# Shaping a minibinder against pyridoxamine 5'-phosphate oxidase

The starting design is an 81-residue minibinder modelled against pyridoxamine 5'-phosphate oxidase from Stenotrophomonas chelatiphaga. Every structure and binding effect here comes from computation, not measurement.

Target sequence: MSAYTLQDLARKMADIDFVMLQTTTDGGEHAARPMSNNGDVDYDGDSWFFTFENTRMVADIRRDPKVGLSFTGAKSLLGKPPIFVAVQGHCHLHTDKATFAEHWVKDLERWFEQGIDTPGIVLLHVRASRIAWWDGEDNGELTV

Starting binder sequence: EYDGEIRIRVDPDDLDGDPFDRDEYVAQFVDKETGRPVLPALARRDGDELTVTPAMGADSEEIREALRDPRYRIRIRPLPR

Co-folded model of the target and the binder:
Amino acid sequence: MSAYTLQDLARKMADIDFVMLQTTTDGGEHAARPMSNNGDVDYDGDSWFFTFENTRMVADIRRDPKVGLSFTGAKSLLGKPPIFVAVQGHCHLHTDKATFAEHWVKDLERWFEQGIDTPGIVLLHVRASRIAWWDGEDNGELTV
Amino acid sequence: EYDGEIRIRVDPDDLDGDPFDRDEYVAQFVDKETGRPVLPALARRDGDELTVTPAMGADSEEIREALRDPRYRIRIRPLPR
């Protein structure tokens, strides 16, 4: 039985390129979609995702900011099961260019033709409150 | 009805940049009245059709709805190298 710190989880999550983000729809159903982790190799309890304002995901978050994130690691070559990490958190929406600049990566320019000045950019900020993990025979939780 | 794939037929002359020079494109819906970009998607070429996959948190249902909505036009451009 191991007690992982947030730093331990960050090391195990460093290679995960996509995360499933769960929202609640206006009908009370749970919806999920993949989001790019954008090369975030130092998970610190905050996750940042760029998107466009007029998606159903953003509408869901404006109505109910409680979200979930699900990370799945890679299987090893020796067949060891991947790590699984589940985050409970709240998502805040940012629309100011200063915050965009703090989190901008060049690869985003494929989606945002005018860079940071592209109309309709929304930056999602998920702050974790509870993190559960399963890593082989070990499991645990962190409260953030 | 199929496996949730969204396919559209394109005229090569309607593509921005190098027509059919690439396997992958960005598809972007544009509001005809405001000119603002809306739903993003990836598009992969398969002959004279494109397979459209939602991107950046969009879902297939809203893409299908946008394709049927005369308010929007789709703009297709090559992915930057």

The binder's Val26, Pro40, Leu42, Ala55 and Met56 gather around the target's Trp111, while Pro37 and Pro40 meet the target's Phe52. Salt bridges surround this nonpolar patch: binder Arg36 pairs with target Glu53, binder Glu61 and Glu65 with target Arg56, and binder Arg75 and Arg77 with target Glu113.

Each variant is built on the best design so far, the incumbent, and compared with it. Substitutions are always in the binder.

## 1. Position 74

Up, down or flat: how does valine in place of Ile74 affect predicted binding?

Result: Up. Neither residue makes lasting contact with the target from this site in the fifth strand, so contacts do not explain the gain. The smaller side chain may suit the binder's own fold. Val74 is carried forward.

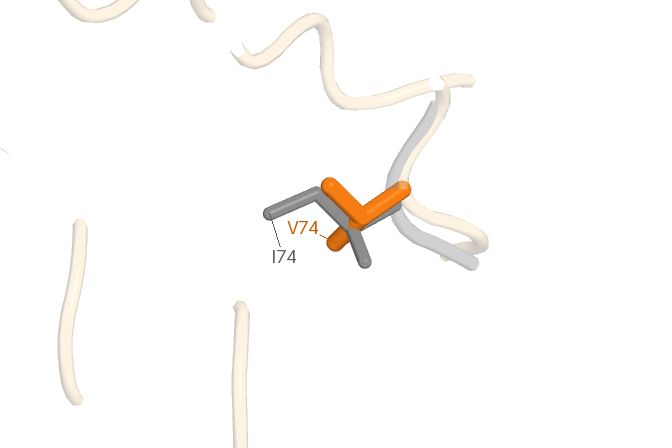
Valine in place of Ile74, with no target residue near enough to draw; close-ups show old side chains in gray, new ones in orange and target residues in blue. Throughout, dashed lines are the polar contacts of just the one model drawn; the text follows the consensus of the predictions, so the two can differ.

## 2. Position 61

Is the binder expected to bind better or worse with aspartate in place of Glu61?

Result: Neither, it should be similar. In the incumbent, this first-helix glutamate only grazes the target's Arg56, and aspartate does likewise. Shortening the side chain while keeping its charge apparently costs little. The incumbent stays.

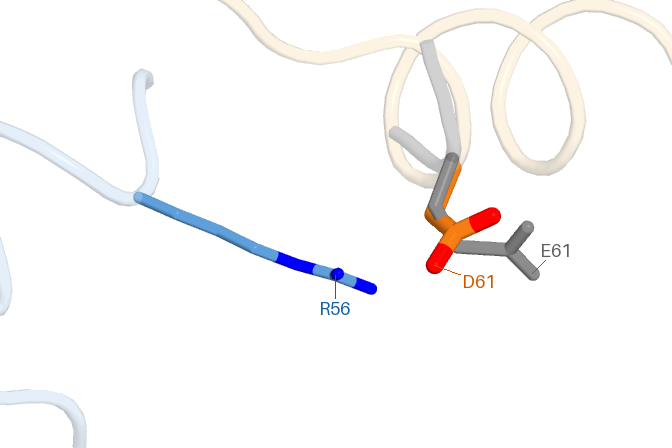
Aspartate in place of Glu61, with target Arg56.

## 3. Position 77

Is the variant with phenylalanine in place of Arg77 an improvement over the incumbent?

Result: No, it is a predicted step backward. From the fifth strand, arginine forms a salt bridge with the target's Glu113 and a hydrogen bond to the backbone of target Arg110. Phenylalanine can supply neither, a likely reason for the loss, although the variant cannot be placed reliably on the target.

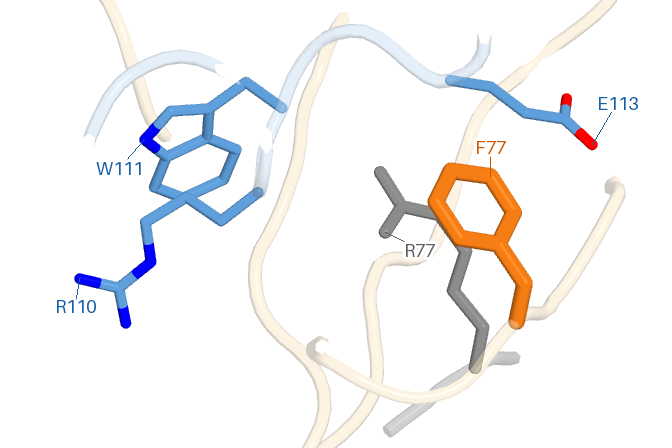
Phenylalanine in place of Arg77, with target Arg110, Trp111 and Glu113.

## 4. Position 28

Does the variant with methionine in place of Gln28 bind more tightly than the incumbent in the model?

Result: No, predicted binding is essentially unchanged. Glutamine, in the second strand, brushes the target's Phe52 and Trp111, whereas methionine settles against Phe52. Binder Leu39 gains contact with target Thr55, but binder Pro37 loses target Pro119. These shifts may cancel, and Gln28 stays.

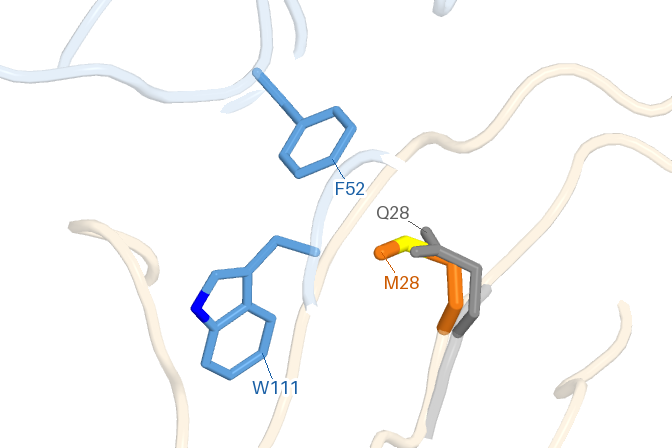
Methionine in place of Gln28, with target Phe52 and Trp111.

## 5. Positions 38 and 62

Does predicted binding go up, go down or stay flat with threonine in place of Val38 and tryptophan in place of Glu62?

Result: Down, by a lot. Val38, in the third strand, rests against the target's Asn54, and the helical Glu62 hydrogen-bonds to the backbone of target Arg56. The variant has no trustworthy modelled position. A bulky ring replacing that acid is a plausible cause, but the substitutions are not tested separately.

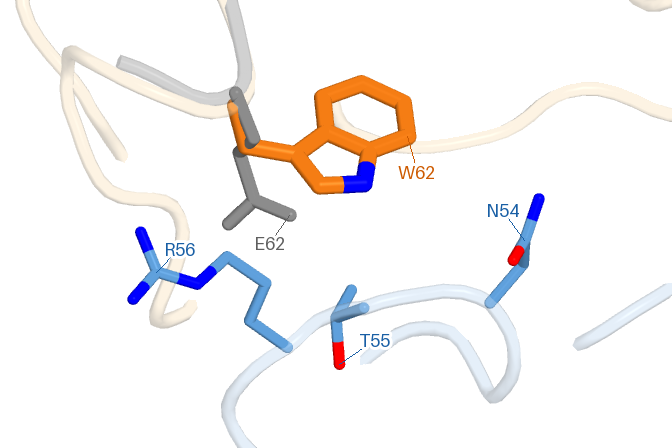
Tryptophan in place of Glu62, with target Asn54, Thr55 and Arg56.

## 6. Position 37

Should the binder bind better or worse with serine in place of Pro37?

Result: Worse, the prediction suggests. This loop proline lies against the target's Phe52 and Pro119, which serine only skims. Binder Arg77 also loses its salt bridge to target Glu113, though binder Leu39 reaches target Thr55. Proline probably offers both nonpolar surface and a stiffer loop.

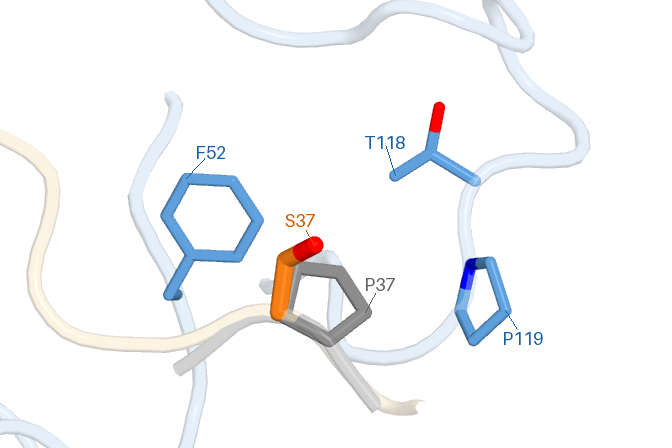
Serine in place of Pro37, with target Phe52, Thr118 and Pro119.

## 7. Position 36

Does phenylalanine in place of Arg36 improve on the incumbent?

Result: No, it is computed to be a setback. Both side chains reach from the loop to the target's Pro119, but only arginine forms a salt bridge with target Glu53. Nonpolar contact alone does not seem to make up for the charge pair.

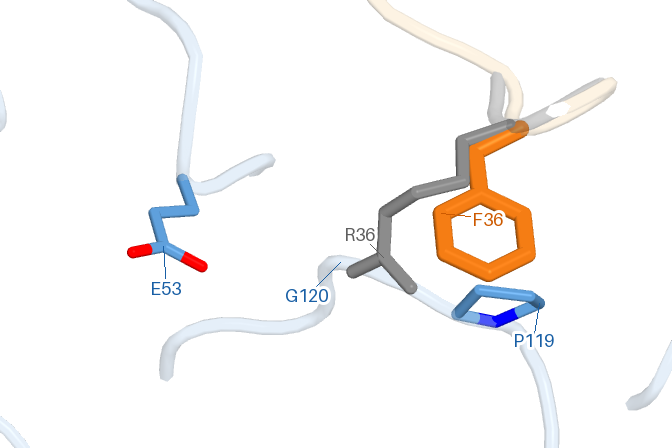
Phenylalanine in place of Arg36, with target Glu53, Pro119 and Gly120.

## 8. Positions 36 and 37

With tyrosine in place of Arg36 and valine in place of Pro37, is binding expected to be tighter?

Result: No, predicted binding is weaker. Tyrosine keeps the target's Pro119 but gives up the Glu53 salt bridge. Valine keeps target Phe52 but misses Pro119, and binder Val38 leaves target Asn54. The outcome fits variant 7, though either substitution could contribute.

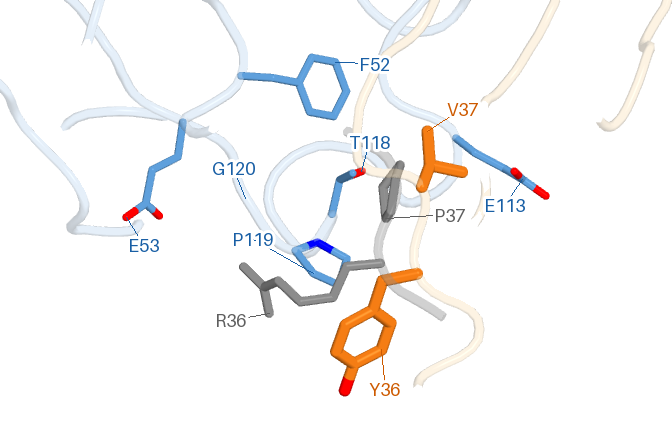
Tyrosine in place of Arg36 and valine in place of Pro37, with target Phe52, Glu53, Glu113, Thr118, Pro119 and Gly120.

## 9. Position 55

Up, down or flat: what does arginine in place of Ala55 do to computed binding?

Result: Up. Like alanine, arginine contacts the target's Trp111 from this loop, and binder Leu79 now touches that tryptophan too. A long, positively charged side chain can lie favorably along an aromatic ring, which may explain the gain. Arg55 joins the incumbent.

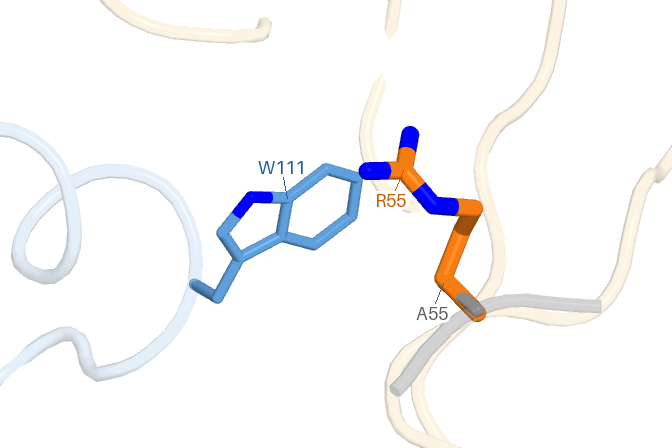
Arginine in place of Ala55, with target Trp111.

## 10. Position 43

Would modelled binding be better or worse with leucine in place of Ala43?

Result: Worse, apparently. Neither residue engages the target from this third-strand site. Binder Met56 even gains contact with target Phe52, and binder Tyr72 a hydrogen bond to target Asn54. The contacts leave the decline unexplained; leucine may crowd the binder's own structure.

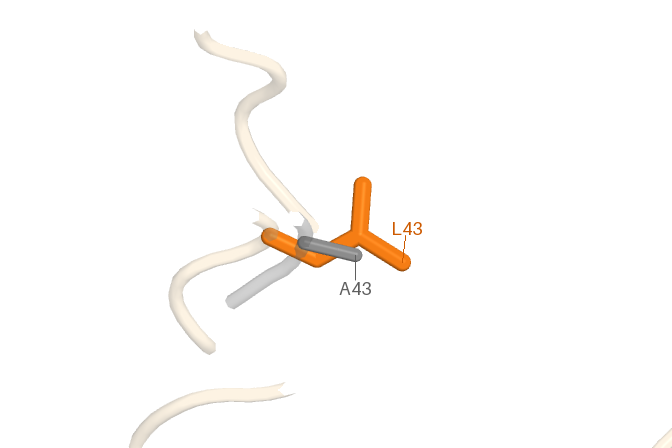
Leucine in place of Ala43, with no target residue near enough to draw.

## 11. Positions 28, 40 and 80

Is it an improvement to put phenylalanine in place of Gln28, tyrosine in place of Pro40 and tryptophan in place of Pro80?

Result: No, it is a large predicted step backward. In the incumbent, Gln28 grazes the target's Trp111, Pro40 meets target Phe52, and Pro80 lies against target Arg110 with a backbone hydrogen bond. The variant yields no dependable arrangement. The added rings may overfill the interface, but none can be singled out.

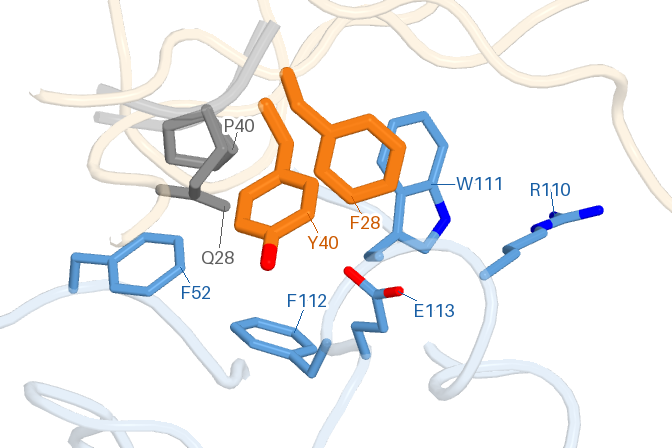
Phenylalanine in place of Gln28 and tyrosine in place of Pro40, with target Phe52, Arg110, Trp111, Phe112 and Glu113.

## 12. Positions 22 and 61

Is binding predicted to tighten with glutamate in place of Arg22 and aspartate in place of Glu61?

Result: No, it should be essentially unchanged. Loop position 22 stays clear of the target with either charge. Aspartate touches the target's Arg56 more lightly than glutamate does, with little apparent consequence, as in variant 2. Neither substitution is kept.

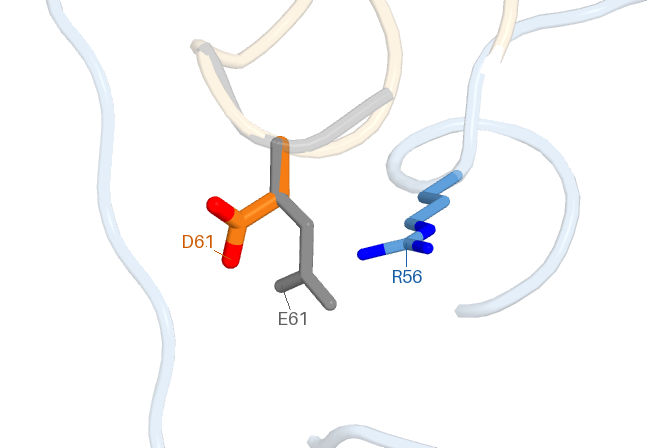
Aspartate in place of Glu61, with target Arg56.

## 13. Position 77

Up, down or flat: where does glutamate in place of Arg77 send predicted binding?

Result: Sharply down. The salt bridge to the target's Glu113 and the hydrogen bond to the backbone of target Arg110 both vanish. Binder Pro37, Leu79 and Pro80 each lose an interaction as well. Together with variant 3, this suggests that the site needs a positive hydrogen-bond donor, and that an acid is repelled by Glu113.

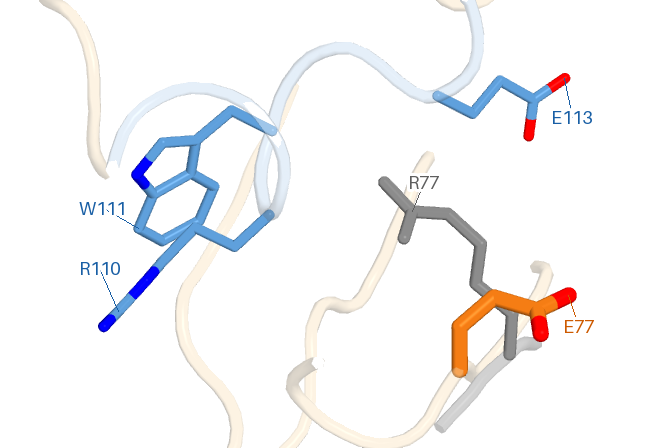
Glutamate in place of Arg77, with target Arg110, Trp111 and Glu113.

## 14. Positions 3, 48 and 61

Should binding be better or worse with proline in place of Asp3, asparagine in place of Asp48 and aspartate in place of Glu61?

Result: Better, as modelled. Loop positions 3 and 48 hold no steady contact before or after, and contact between position 61 and the target's Arg56 becomes lighter. Asp61 alone made little difference earlier, which hints at the loop substitutions, but the contacts offer no explanation. All three are carried forward.

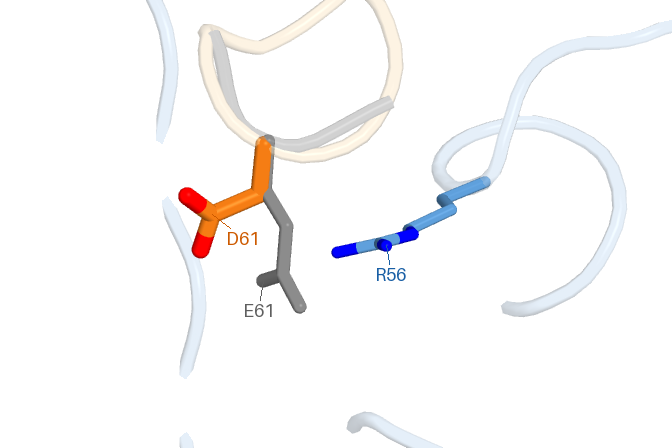
Aspartate in place of Glu61, with target Arg56.

## 15. Positions 61, 62 and 77

Does the incumbent improve with glutamate in place of Asp61, methionine in place of Glu62 and lysine in place of Arg77?

Result: No, this is a major predicted setback. The variant cannot be positioned with confidence. Glu61 served in earlier incumbents, so suspicion falls on the other substitutions. Methionine removes the acid that bonds to the backbone of target Arg56. Lysine keeps the charge but lacks the branched tip of arginine, which here bonds to the backbones of target Arg110 and Trp111 while pairing with Glu113. Their shares cannot be separated.

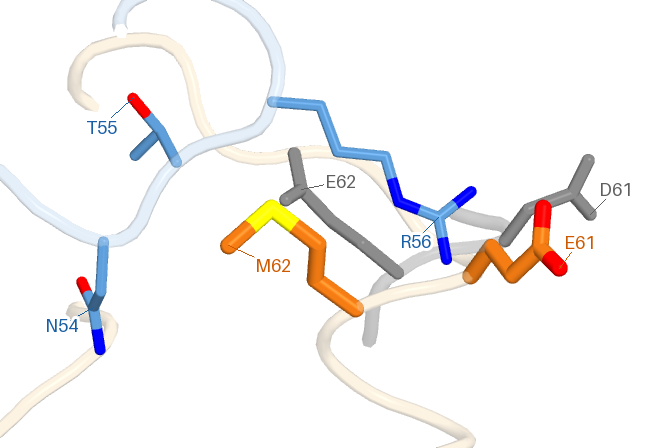
Glutamate in place of Asp61 and methionine in place of Glu62, with target Asn54, Thr55 and Arg56.

## 16. Positions 40 and 43

With leucine in place of Pro40 and glycine in place of Ala43, does the modelled binder bind more tightly?

Result: Yes, it is predicted to bind more tightly. Where proline meets only the target's Phe52, leucine extends from the third strand to Phe52, Trp111 and Phe112. Position 43 remains out of contact. Binder Pro37, Leu39 and Met56 lose touch with target Pro119, Thr55 and Phe50, respectively. Better filling of the aromatic patch is a plausible cause, though glycine may contribute. Both substitutions are kept.

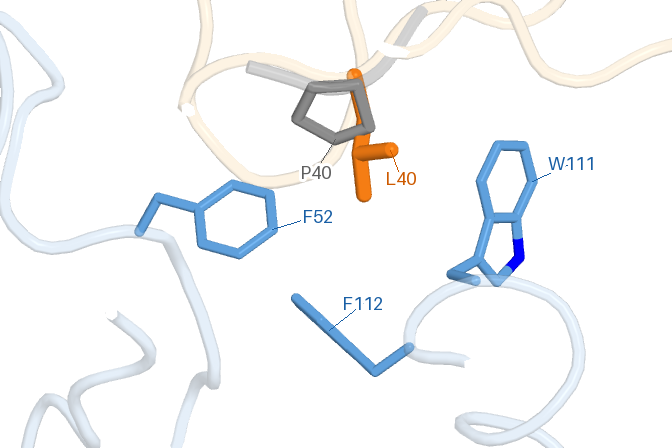
Leucine in place of Pro40, with target Phe52, Trp111 and Phe112.

## What this target wants

Variant 16 is the best design overall, predicted to bind far better than the start, with a confidently modelled interface. It carries Pro3, Leu40, Gly43, Asn48, Arg55, Asp61 and Val74.

Final binder sequence: EYPGEIRIRVDPDDLDGDPFDRDEYVAQFVDKETGRPVLLALGRRDGNELTVTPRMGADSDEIREALRDPRYRVRIRPLPR

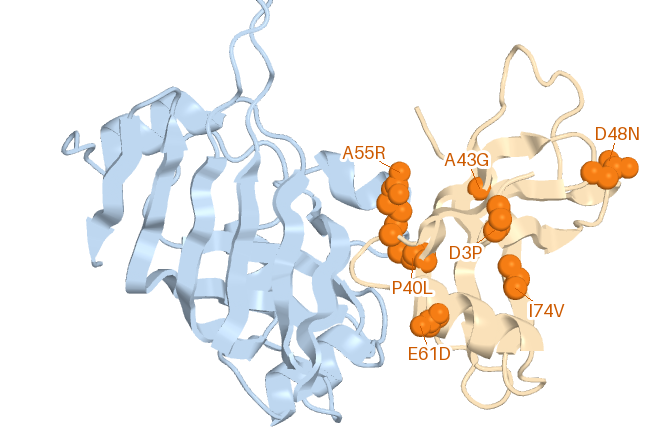
The final complex, with the target in pale blue, the binder in pale orange and side chains that differ from the start as orange spheres.

The predictions favor close cover of the target's Phe52, Trp111 and Phe112. The binder supplies it with nonpolar Val26, Pro37, Leu40, Leu42, Met56 and Leu79, plus the long side chain of Arg55.

Around that center, they favor complementary charges: binder Arg36 for target Glu53, binder Arg75 and Arg77 for target Glu113, and binder Glu62 and Glu65 beside target Arg56. Backbone hydrogen bonds from binder Met56 to target Thr51, and from binder Pro80 to target Arg110, complete the interface. Position 61 accepts either acid.

The predictions disfavor replacing Arg36 or Arg77 with an aromatic residue, reversing the charge at 77, and putting serine at 37 or leucine at 43. Replacing Glu62 also looks risky, as does adding several large rings at once, though that evidence comes only from combined substitutions.